The target is a nuclear transport factor 2 family protein from Alphaproteobacteria.

Target sequence: MRQTILAATALCLAGFSVTACQTAEPAAADASVPSVAEDEAAITALLDRQDEAWNAGDIEGFMDGYWQSPELRFASGGTVVRGYAPTLERYRTRYSSRAAMGTLDTSDLEIVRLSPDAAIVHGRWQLERENDTPGGLFTLVLRRMDGEWKIISDTTTSAD

Starting antibody Fv, numbered sequentially along each chain: VH: QVQLVQSGAEVKKPGASVKVSCKVSGYTSKYSAVHWVRQAPGKGLEWMGGFIASLNYAIYAQKFQGRVTMTEDTSTDTAYMELSSLRSEDTAVYYCATEASKRGYGNWFDPWGRGTLVTVSS VL: QSALTQPPSASGSPGQSVTISCTGTSSDGDFYPAFSWYQQHPGKAPKLMIYEDSERPSGVPDRFSGSKSGNTASLTVSGLQAEDEADYYCSSVDPENIGRVFGTGTKVTVL

Folding the sequences together gives this model.
Amino acid sequence: MRQTILAATALCLAGFSVTACQTAEPAAADASVPSVAEDEAAITALLDRQDEAWNAGDIEGFMDGYWQSPELRFASGGTVVRGYAPTLERYRTRYSSRAAMGTLDTSDLEIVRLSPDAAIVHGRWQLERENDTPGGLFTLVLRRMDGEWKIISDTTTSAD
Amino acid sequence: QVQLVQSGAEVKKPGASVKVSCKVSGYTSKYSAVHWVRQAPGKGLEWMGGFIASLNYAIYAQKFQGRVTMTEDTSTDTAYMELSSLRSEDTAVYYCATEASKRGYGNWFDPWGRGTLVTVSS
Amino acid sequence: QSALTQPPSASGSPGQSVTISCTGTSSDGDFYPAFSWYQQHPGKAPKLMIYEDSERPSGVPDRFSGSKSGNTASLTVSGLQAEDEADYYCSSVDPENIGRVFGTGTKVTVL
């Protein structure tokens, strides 16, 4: 969200007594801290971009939502994968055809903004494929990094 | 198109190391990986590992863990496979291959280098 | 441990069809996600023939077809020609680890 640039002009009045000129603050502040509502919208948009990338067969674009760090945590099926690179490889190798990727739907989002730079998202995932519709629940931990929200921890279950 | 040009044949003694190069030219995807596959005379294809240069990330076959190192010099777009503690059983043709897809999914090898013969003999 | 097993040989006369199987095993019953197939003539590098179980790259004739059922992939070469005499390898991702695996190879002879 882009915010209004405000301009302020200092007015100084000279009189019999020398009084220091008080400057009014110049307007020109960019939005420095987004509101909770703005952050919820930004996080929703991140997940929507992930769904869009997945549904276009773009695993690399899907991975752009994740923190590019050896400290990224991805937990599913009783195992933990640590690092962006092995997480990317897990997705690429588990979903190695367009048919295996299916159509992703993400729903039932609950976004909890914990602080200006931290959030939790709970939700539901489902893949629609020719022969099955796997799905489950997820919990994501997100941090704001360089003005963008990134997933730093992903715990995903399967409902079977 | 992607092209892979490998270094020439090598003859090594047991116990030595060999470093094979694979120069990559042409367009590759963001997370394109170079993989190494070897083939002993009269034998099948054996996957050794792969390296994603943009992530500085290697995956090695368990058989070669501790003996193999895969790297890339991004200034020259040249991938390297180094195999140490050579034995006569390591005599093989060593291929590099690109594992790429156009949108990130897929695990096929295309194209392949022409191969580098490494002979280990006393 | 994961392995891809192929018959060691197969043969057919010109114009006939040959089907090569590639059967994967895994300790937990996990499925191999997708198969690819490679043709290798003597002294040459492997060439990709099939990816994503059944897709052909540009330049591969449609007489090469692939399919998969469970953990068994099949490559069928119809209208067999002399140049189809080669070794054929399947490949996939090891479902127990993210490594790659090649099948044991099949020598196709054109009679």

Every structure and binding outcome here comes from prediction, not measurement.

The first design, heavy-chain Lys30→Thr + Gly104→Asn, was predicted to bind more weakly than the starting antibody, which remained the template. Thr30 lost the lysine's salt bridge to target Asp64. Asn104 kept a backbone hydrogen bond to target Arg92 and added contact with Glu60, but heavy-chain Tyr31 lost its hold on target Glu60 and Tyr84. Either mutation could have been responsible.

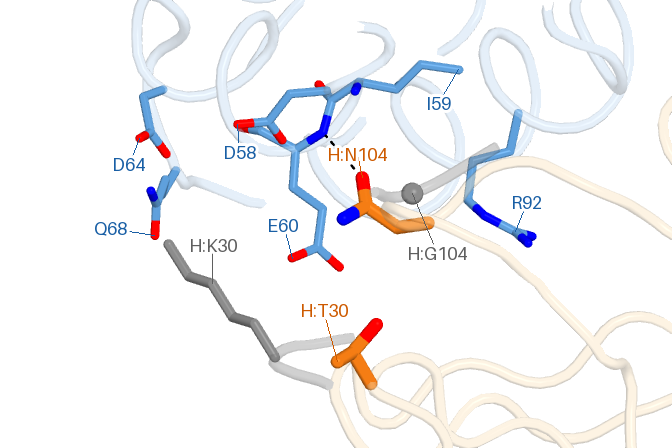
Heavy-chain Lys30→Thr + Gly104→Asn near target Glu60, Asp64 and Arg92, with old side chains gray, new ones orange and target residues blue. Dashes in these pictures mark polar contacts in a single prediction; the text counts only contacts that most of the models share.

Heavy-chain Arg103→Lys left predicted binding essentially unchanged and was not kept. Both residues lay against target Asp58 and made a backbone-to-backbone hydrogen bond with Ile59. Lysine gave up contact with target Gly57 and added a backbone bond to Glu60, apparently an even trade.

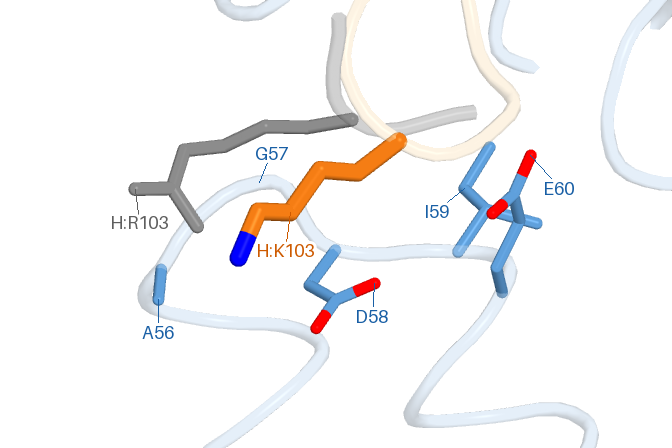
Heavy-chain Arg103→Lys beside target residues Ala56 through Glu60.

Heavy-chain Arg103→Ile + Asn107→Leu scored above the template and replaced it. Ile103 retained only the contact with target Asp58. Where Asn107 had grazed target Thr93 and Ser96, leucine settled against both and against Arg92, while heavy-chain Gly106 gained a backbone bond to target Ser96. Fuller nonpolar packing at 107 is a plausible explanation, although the mutations were not separated.

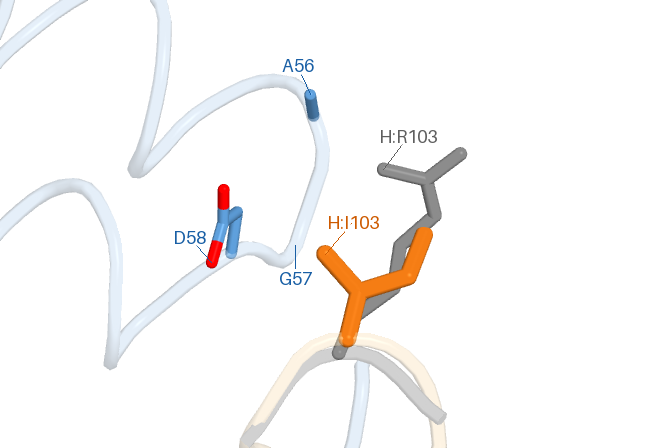
Heavy-chain Arg103→Ile beside target Ala56, Gly57 and Asp58.

With heavy-chain Tyr31→Val + Leu55→Ile, predicted binding was far weaker. Tyr31 had rested against target Glu60 and Leu88 and hydrogen-bonded to Tyr84, while Leu55 had covered target Tyr84 and Ala85. Both mutations thus affected the same patch, but the antibody could not be placed reliably, so its new contacts are unknown.

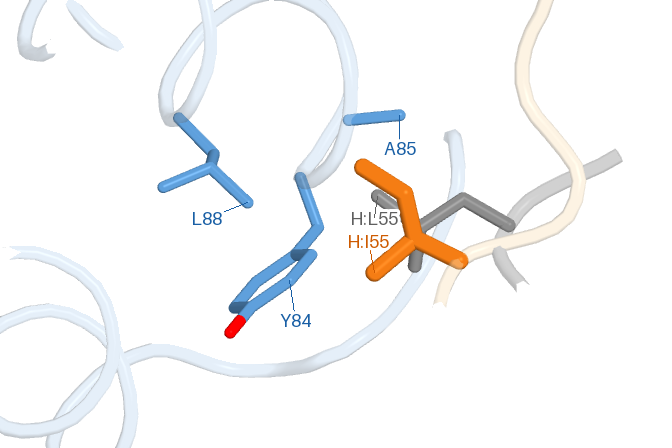
Heavy-chain Leu55→Ile near target Tyr84, Ala85 and Leu88.

Light-chain Val93→Tyr ranked far worse than the template. The compact valine had sat against target Thr93, and the variant gave no trustworthy binding geometry. An aromatic ring may be too bulky for that space, though this is only an inference.

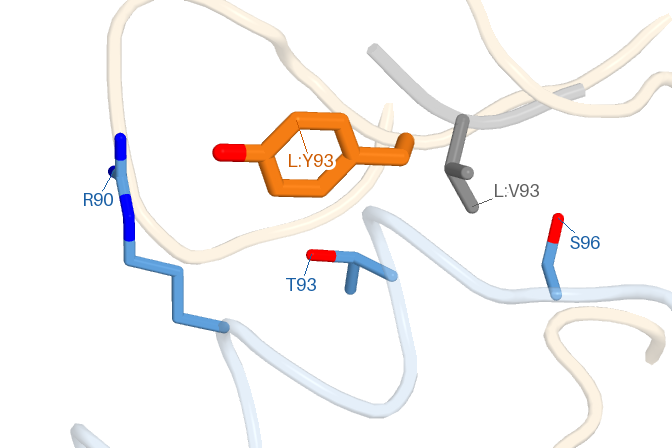
Light-chain Val93→Tyr near target Arg90, Thr93 and Ser96.

The design carrying heavy-chain Tyr31→Ile was predicted to bind much more weakly. Isoleucine made no persistent target contact, losing the packing against Glu60 and Leu88 and the hydrogen bonds to Tyr84 and Arg92. Hydrophobicity alone seemed a poor substitute for tyrosine's reach and hydroxyl group.

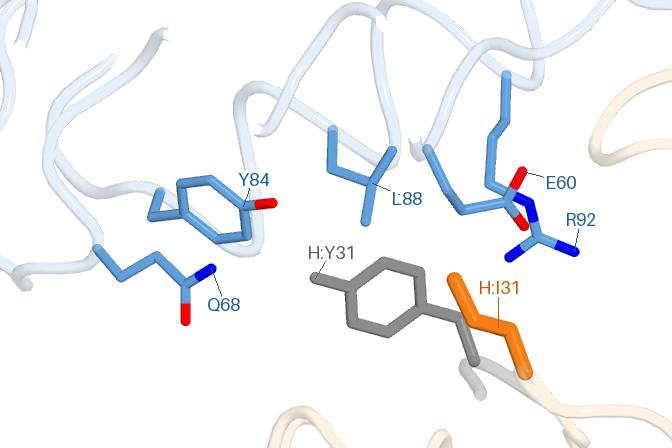
Heavy-chain Tyr31→Ile among target Glu60, Tyr84, Leu88 and Arg92.

Heavy-chain Tyr31→Asp + Tyr105→His scored far below the template. Asp31 held none of the tyrosine's contacts, perhaps because it is short and shares the negative charge of target Glu60. Tyr105 had spread across target Gly57, Ser97, Arg98 and Met101, whereas the smaller histidine only brushed Ser96 through Arg98. The cost cannot be divided between the two mutations.

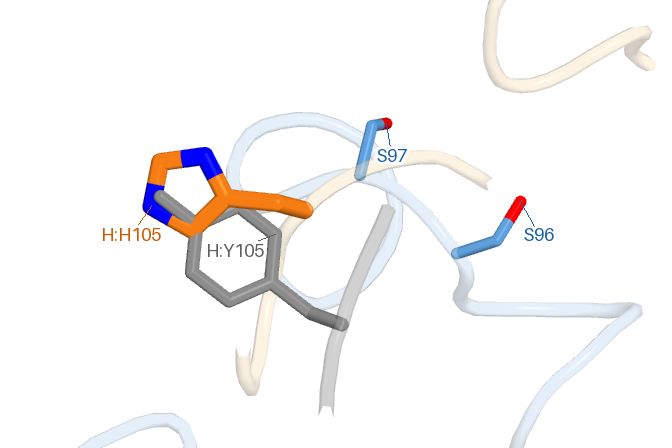
Heavy-chain Tyr105→His near target Ser96 and Ser97, with the old binder overlaid on the new pose.

For heavy-chain Leu55→Ser + Ile103→Gln, predicted binding was much weaker. Serine only skimmed target Ala85 and Leu88, giving up leucine's packing against Tyr84 and Ala85, and the hydrogen bond from heavy-chain Tyr31 to target Tyr84 vanished too. Gln103 still met target Asp58 and added a backbone bond to Ile59. The contacts cast suspicion on position 55 without proving it responsible.

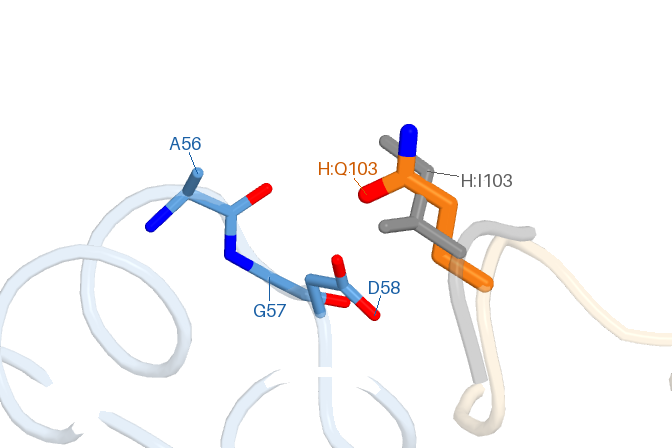
Heavy-chain Ile103→Gln beside target Ala56, Gly57 and Asp58.

Heavy-chain Leu107→Arg ranked worse. Arginine formed a salt bridge with target Glu89, but it also brought positive charge next to Arg92 and lost leucine's packing against Thr93 and Ser96. Where opposite charges sit together on a target, attracting one can mean repelling the other, which may be why the neutral leucine did better.

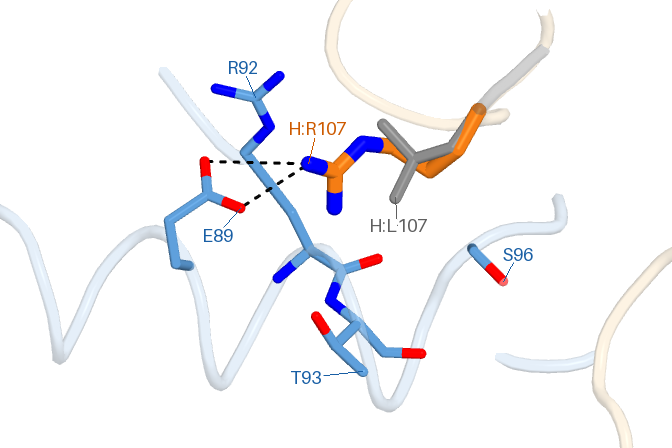
Heavy-chain Leu107→Arg near target Glu89, Arg92, Thr93 and Ser96.

The combination heavy-chain Ile103→Val + light-chain Arg100→Asn scored far below the template. Ile103 had touched target Asp58, and Arg100 had formed a salt bridge with target Glu89 despite lying near Arg92. Asparagine cannot supply that charge, but with two mutations and no dependable model of the complex, the cause stayed uncertain.

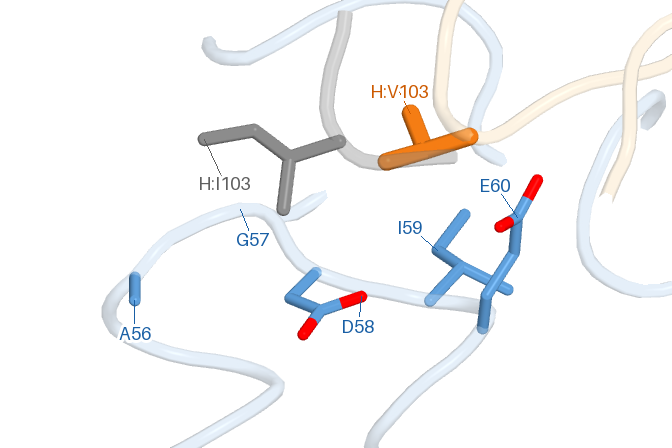
Heavy-chain Ile103→Val beside target Ala56 through Glu60, with the variant overlaid on the earlier design's pose.

On its own, heavy-chain Tyr31→Val was predicted to bind far more weakly. Valine touched target Glu60 and Arg92 but lacked the Leu88 contact and the hydrogen bond to Tyr84. Together with the isoleucine result, this suggested that the site favors a long aromatic side chain with a polar tip.

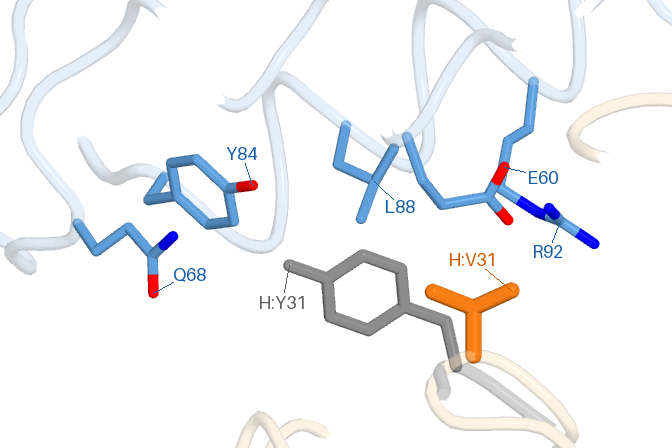
Heavy-chain Tyr31→Val among target Glu60, Tyr84, Leu88 and Arg92.

Predicted binding was weaker with heavy-chain Ser101→Asp. Serine had lightly touched target Glu60, while aspartate found no lasting partner. Nearby, heavy-chain Gly106 lost its backbone bond to target Ser96, and heavy-chain Leu107 lost contact with target Thr93. Repulsion between the two acidic side chains may have nudged the loop.

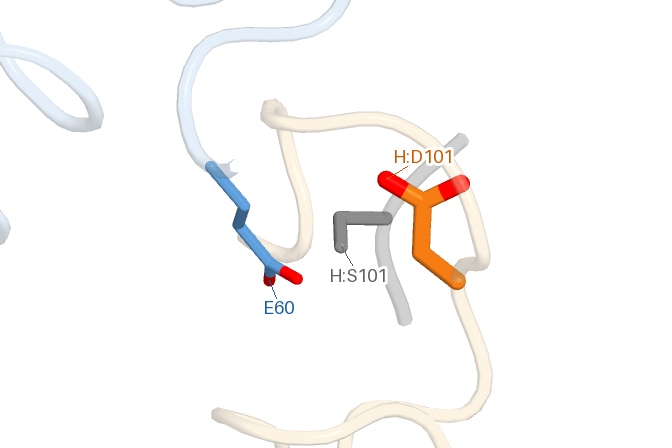
Heavy-chain Ser101→Asp near target Glu60.

Light-chain Ile98→Asp scored below the template. Isoleucine had made only glancing contact with target Glu89 and Thr93, and aspartate both packed against Thr93 and hydrogen-bonded to it. However, heavy-chain Tyr31 lost its hydrogen bonds to target Tyr84 and Arg92, and heavy-chain Tyr105 left target Gly57. Those losses may have outweighed the local gain.

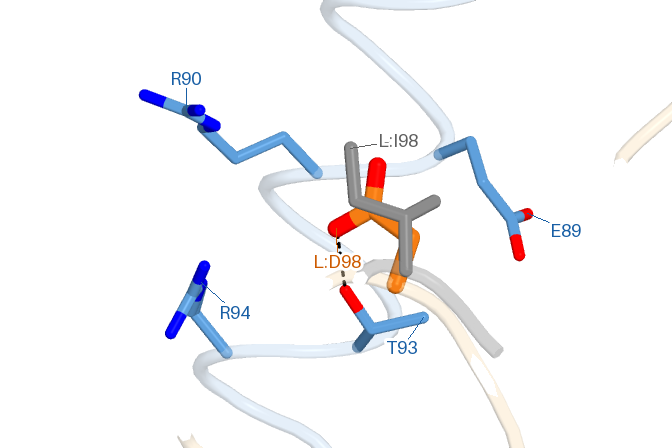
Light-chain Ile98→Asp near target Glu89, Arg90, Thr93 and Arg94.

The design with light-chain Tyr32→Lys was predicted to bind more tightly and became the template. Tyrosine had made no consistent contact, whereas lysine reached target Ala100 and Arg129 and formed a salt bridge with Asp132. Light-chain Asp28 also gained a salt bridge to target Arg94. Drawing this loop further into the interface apparently outweighed placing a positive charge near target Arg129.

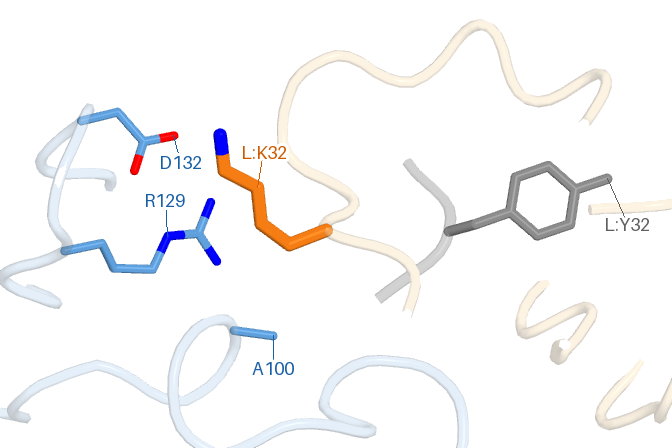
Light-chain Tyr32→Lys near target Ala100, Arg129 and Asp132, with the old binder overlaid on the new pose.

Heavy-chain Ile103→Lys ranked better than this new template and was carried forward. Lysine kept the contact with target Asp58 and added backbone-to-backbone hydrogen bonds with Ile59 and Glu60. Heavy-chain Tyr105 gained contact with target Ser96, while light-chain Lys32 and Ala34 gained backbone hydrogen bonds to target Ser97 and Ser96, respectively. Arginine and glutamine at 103 had also bonded to target Ile59, so a flexible side chain may let the main chain approach more easily than beta-branched isoleucine does.

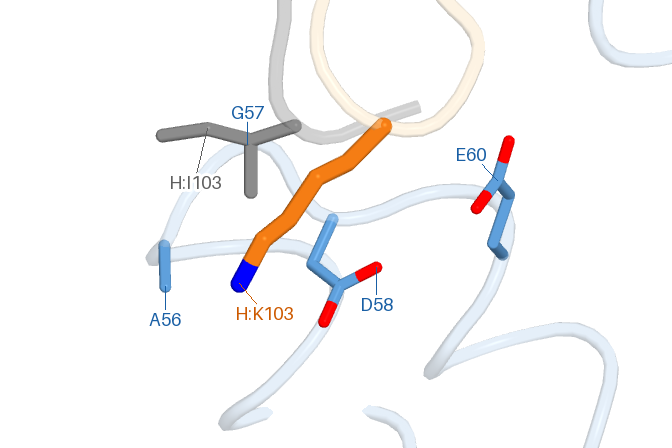
Heavy-chain Ile103→Lys beside target Ala56, Gly57, Asp58 and Glu60.

With heavy-chain Ile52→Pro, predicted binding was far weaker, and the template stood. Proline touched target Glu89 as isoleucine had, and heavy-chain Ser54 even gained hydrogen bonds to target Glu89 and Arg92. But heavy-chain Lys30 lost its salt bridge to target Asp64, and heavy-chain Tyr31 lost its Glu60 contact and Tyr84 hydrogen bond. Proline's constrained backbone probably reshaped its loop and disturbed the neighboring one.

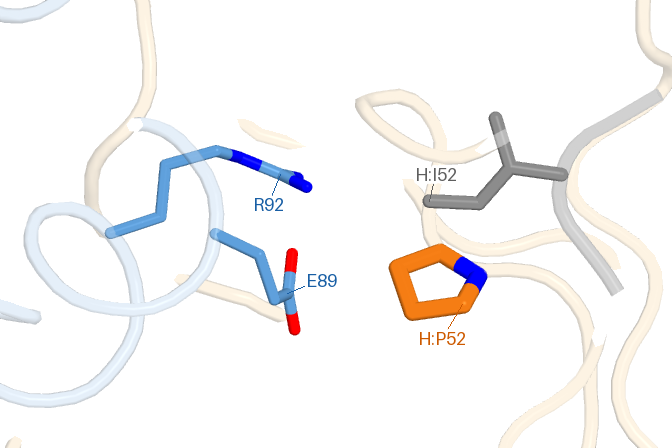
Heavy-chain Ile52→Pro near target Glu89 and Arg92, with the old binder overlaid on the new pose.

The best design overall carried heavy-chain Arg103→Lys + Asn107→Leu and light-chain Tyr32→Lys. It ranked far better than the starting antibody, and its interface was predicted with confidence.

Final sequence: VH: QVQLVQSGAEVKKPGASVKVSCKVSGYTSKYSAVHWVRQAPGKGLEWMGGFIASLNYAIYAQKFQGRVTMTEDTSTDTAYMELSSLRSEDTAVYYCATEASKKGYGLWFDPWGRGTLVTVSS VL: QSALTQPPSASGSPGQSVTISCTGTSSDGDFKPAFSWYQQHPGKAPKLMIYEDSERPSGVPDRFSGSKSGNTASLTVSGLQAEDEADYYCSSVDPENIGRVFGTGTKVTVL

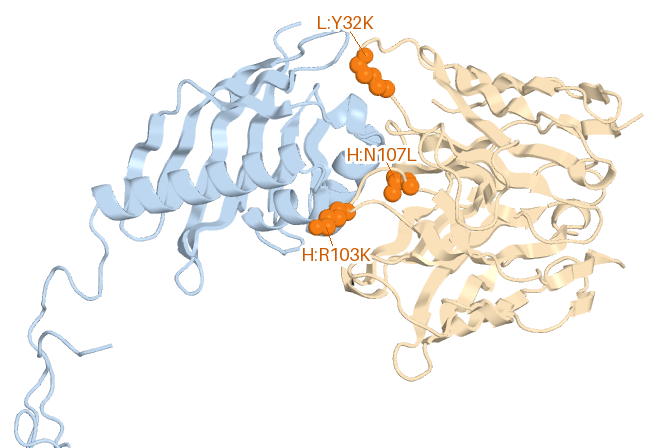
The whole final complex, with the target pale blue, the binder pale orange and side chains that differ from the start as orange spheres.

Against this target, the predictions most clearly favor tyrosine at heavy-chain 31, spanning target Glu60 and Leu88 and hydrogen-bonding to Tyr84. They also favor a flexible residue such as lysine at heavy-chain 103, whose backbone can pair with target Ile59 and Glu60. Around target Thr93, they prefer leucine over arginine at heavy-chain 107 and compact valine over tyrosine at light-chain 93. Lysine at light-chain 32 extends the interface toward target Ala100 and Arg129, although its salt bridge to Asp132 did not persist in the final model.

Other positions look worth preserving but were changed only in pairs: hydrophobic heavy-chain Leu55 on target Tyr84 and Ala85, aromatic heavy-chain Tyr105 on target Gly57, Arg98 and Met101, and the positive heavy-chain Lys30 and light-chain Arg100 facing target Asp64 and Glu89.

The predictions disfavor short aliphatic replacements for heavy-chain Tyr31, proline at heavy-chain 52, and aspartate at heavy-chain 101 or light-chain 98. They favor extending the interface while keeping its core intact, since a new hydrogen bond or salt bridge repeatedly failed to make up for established contacts lost with it.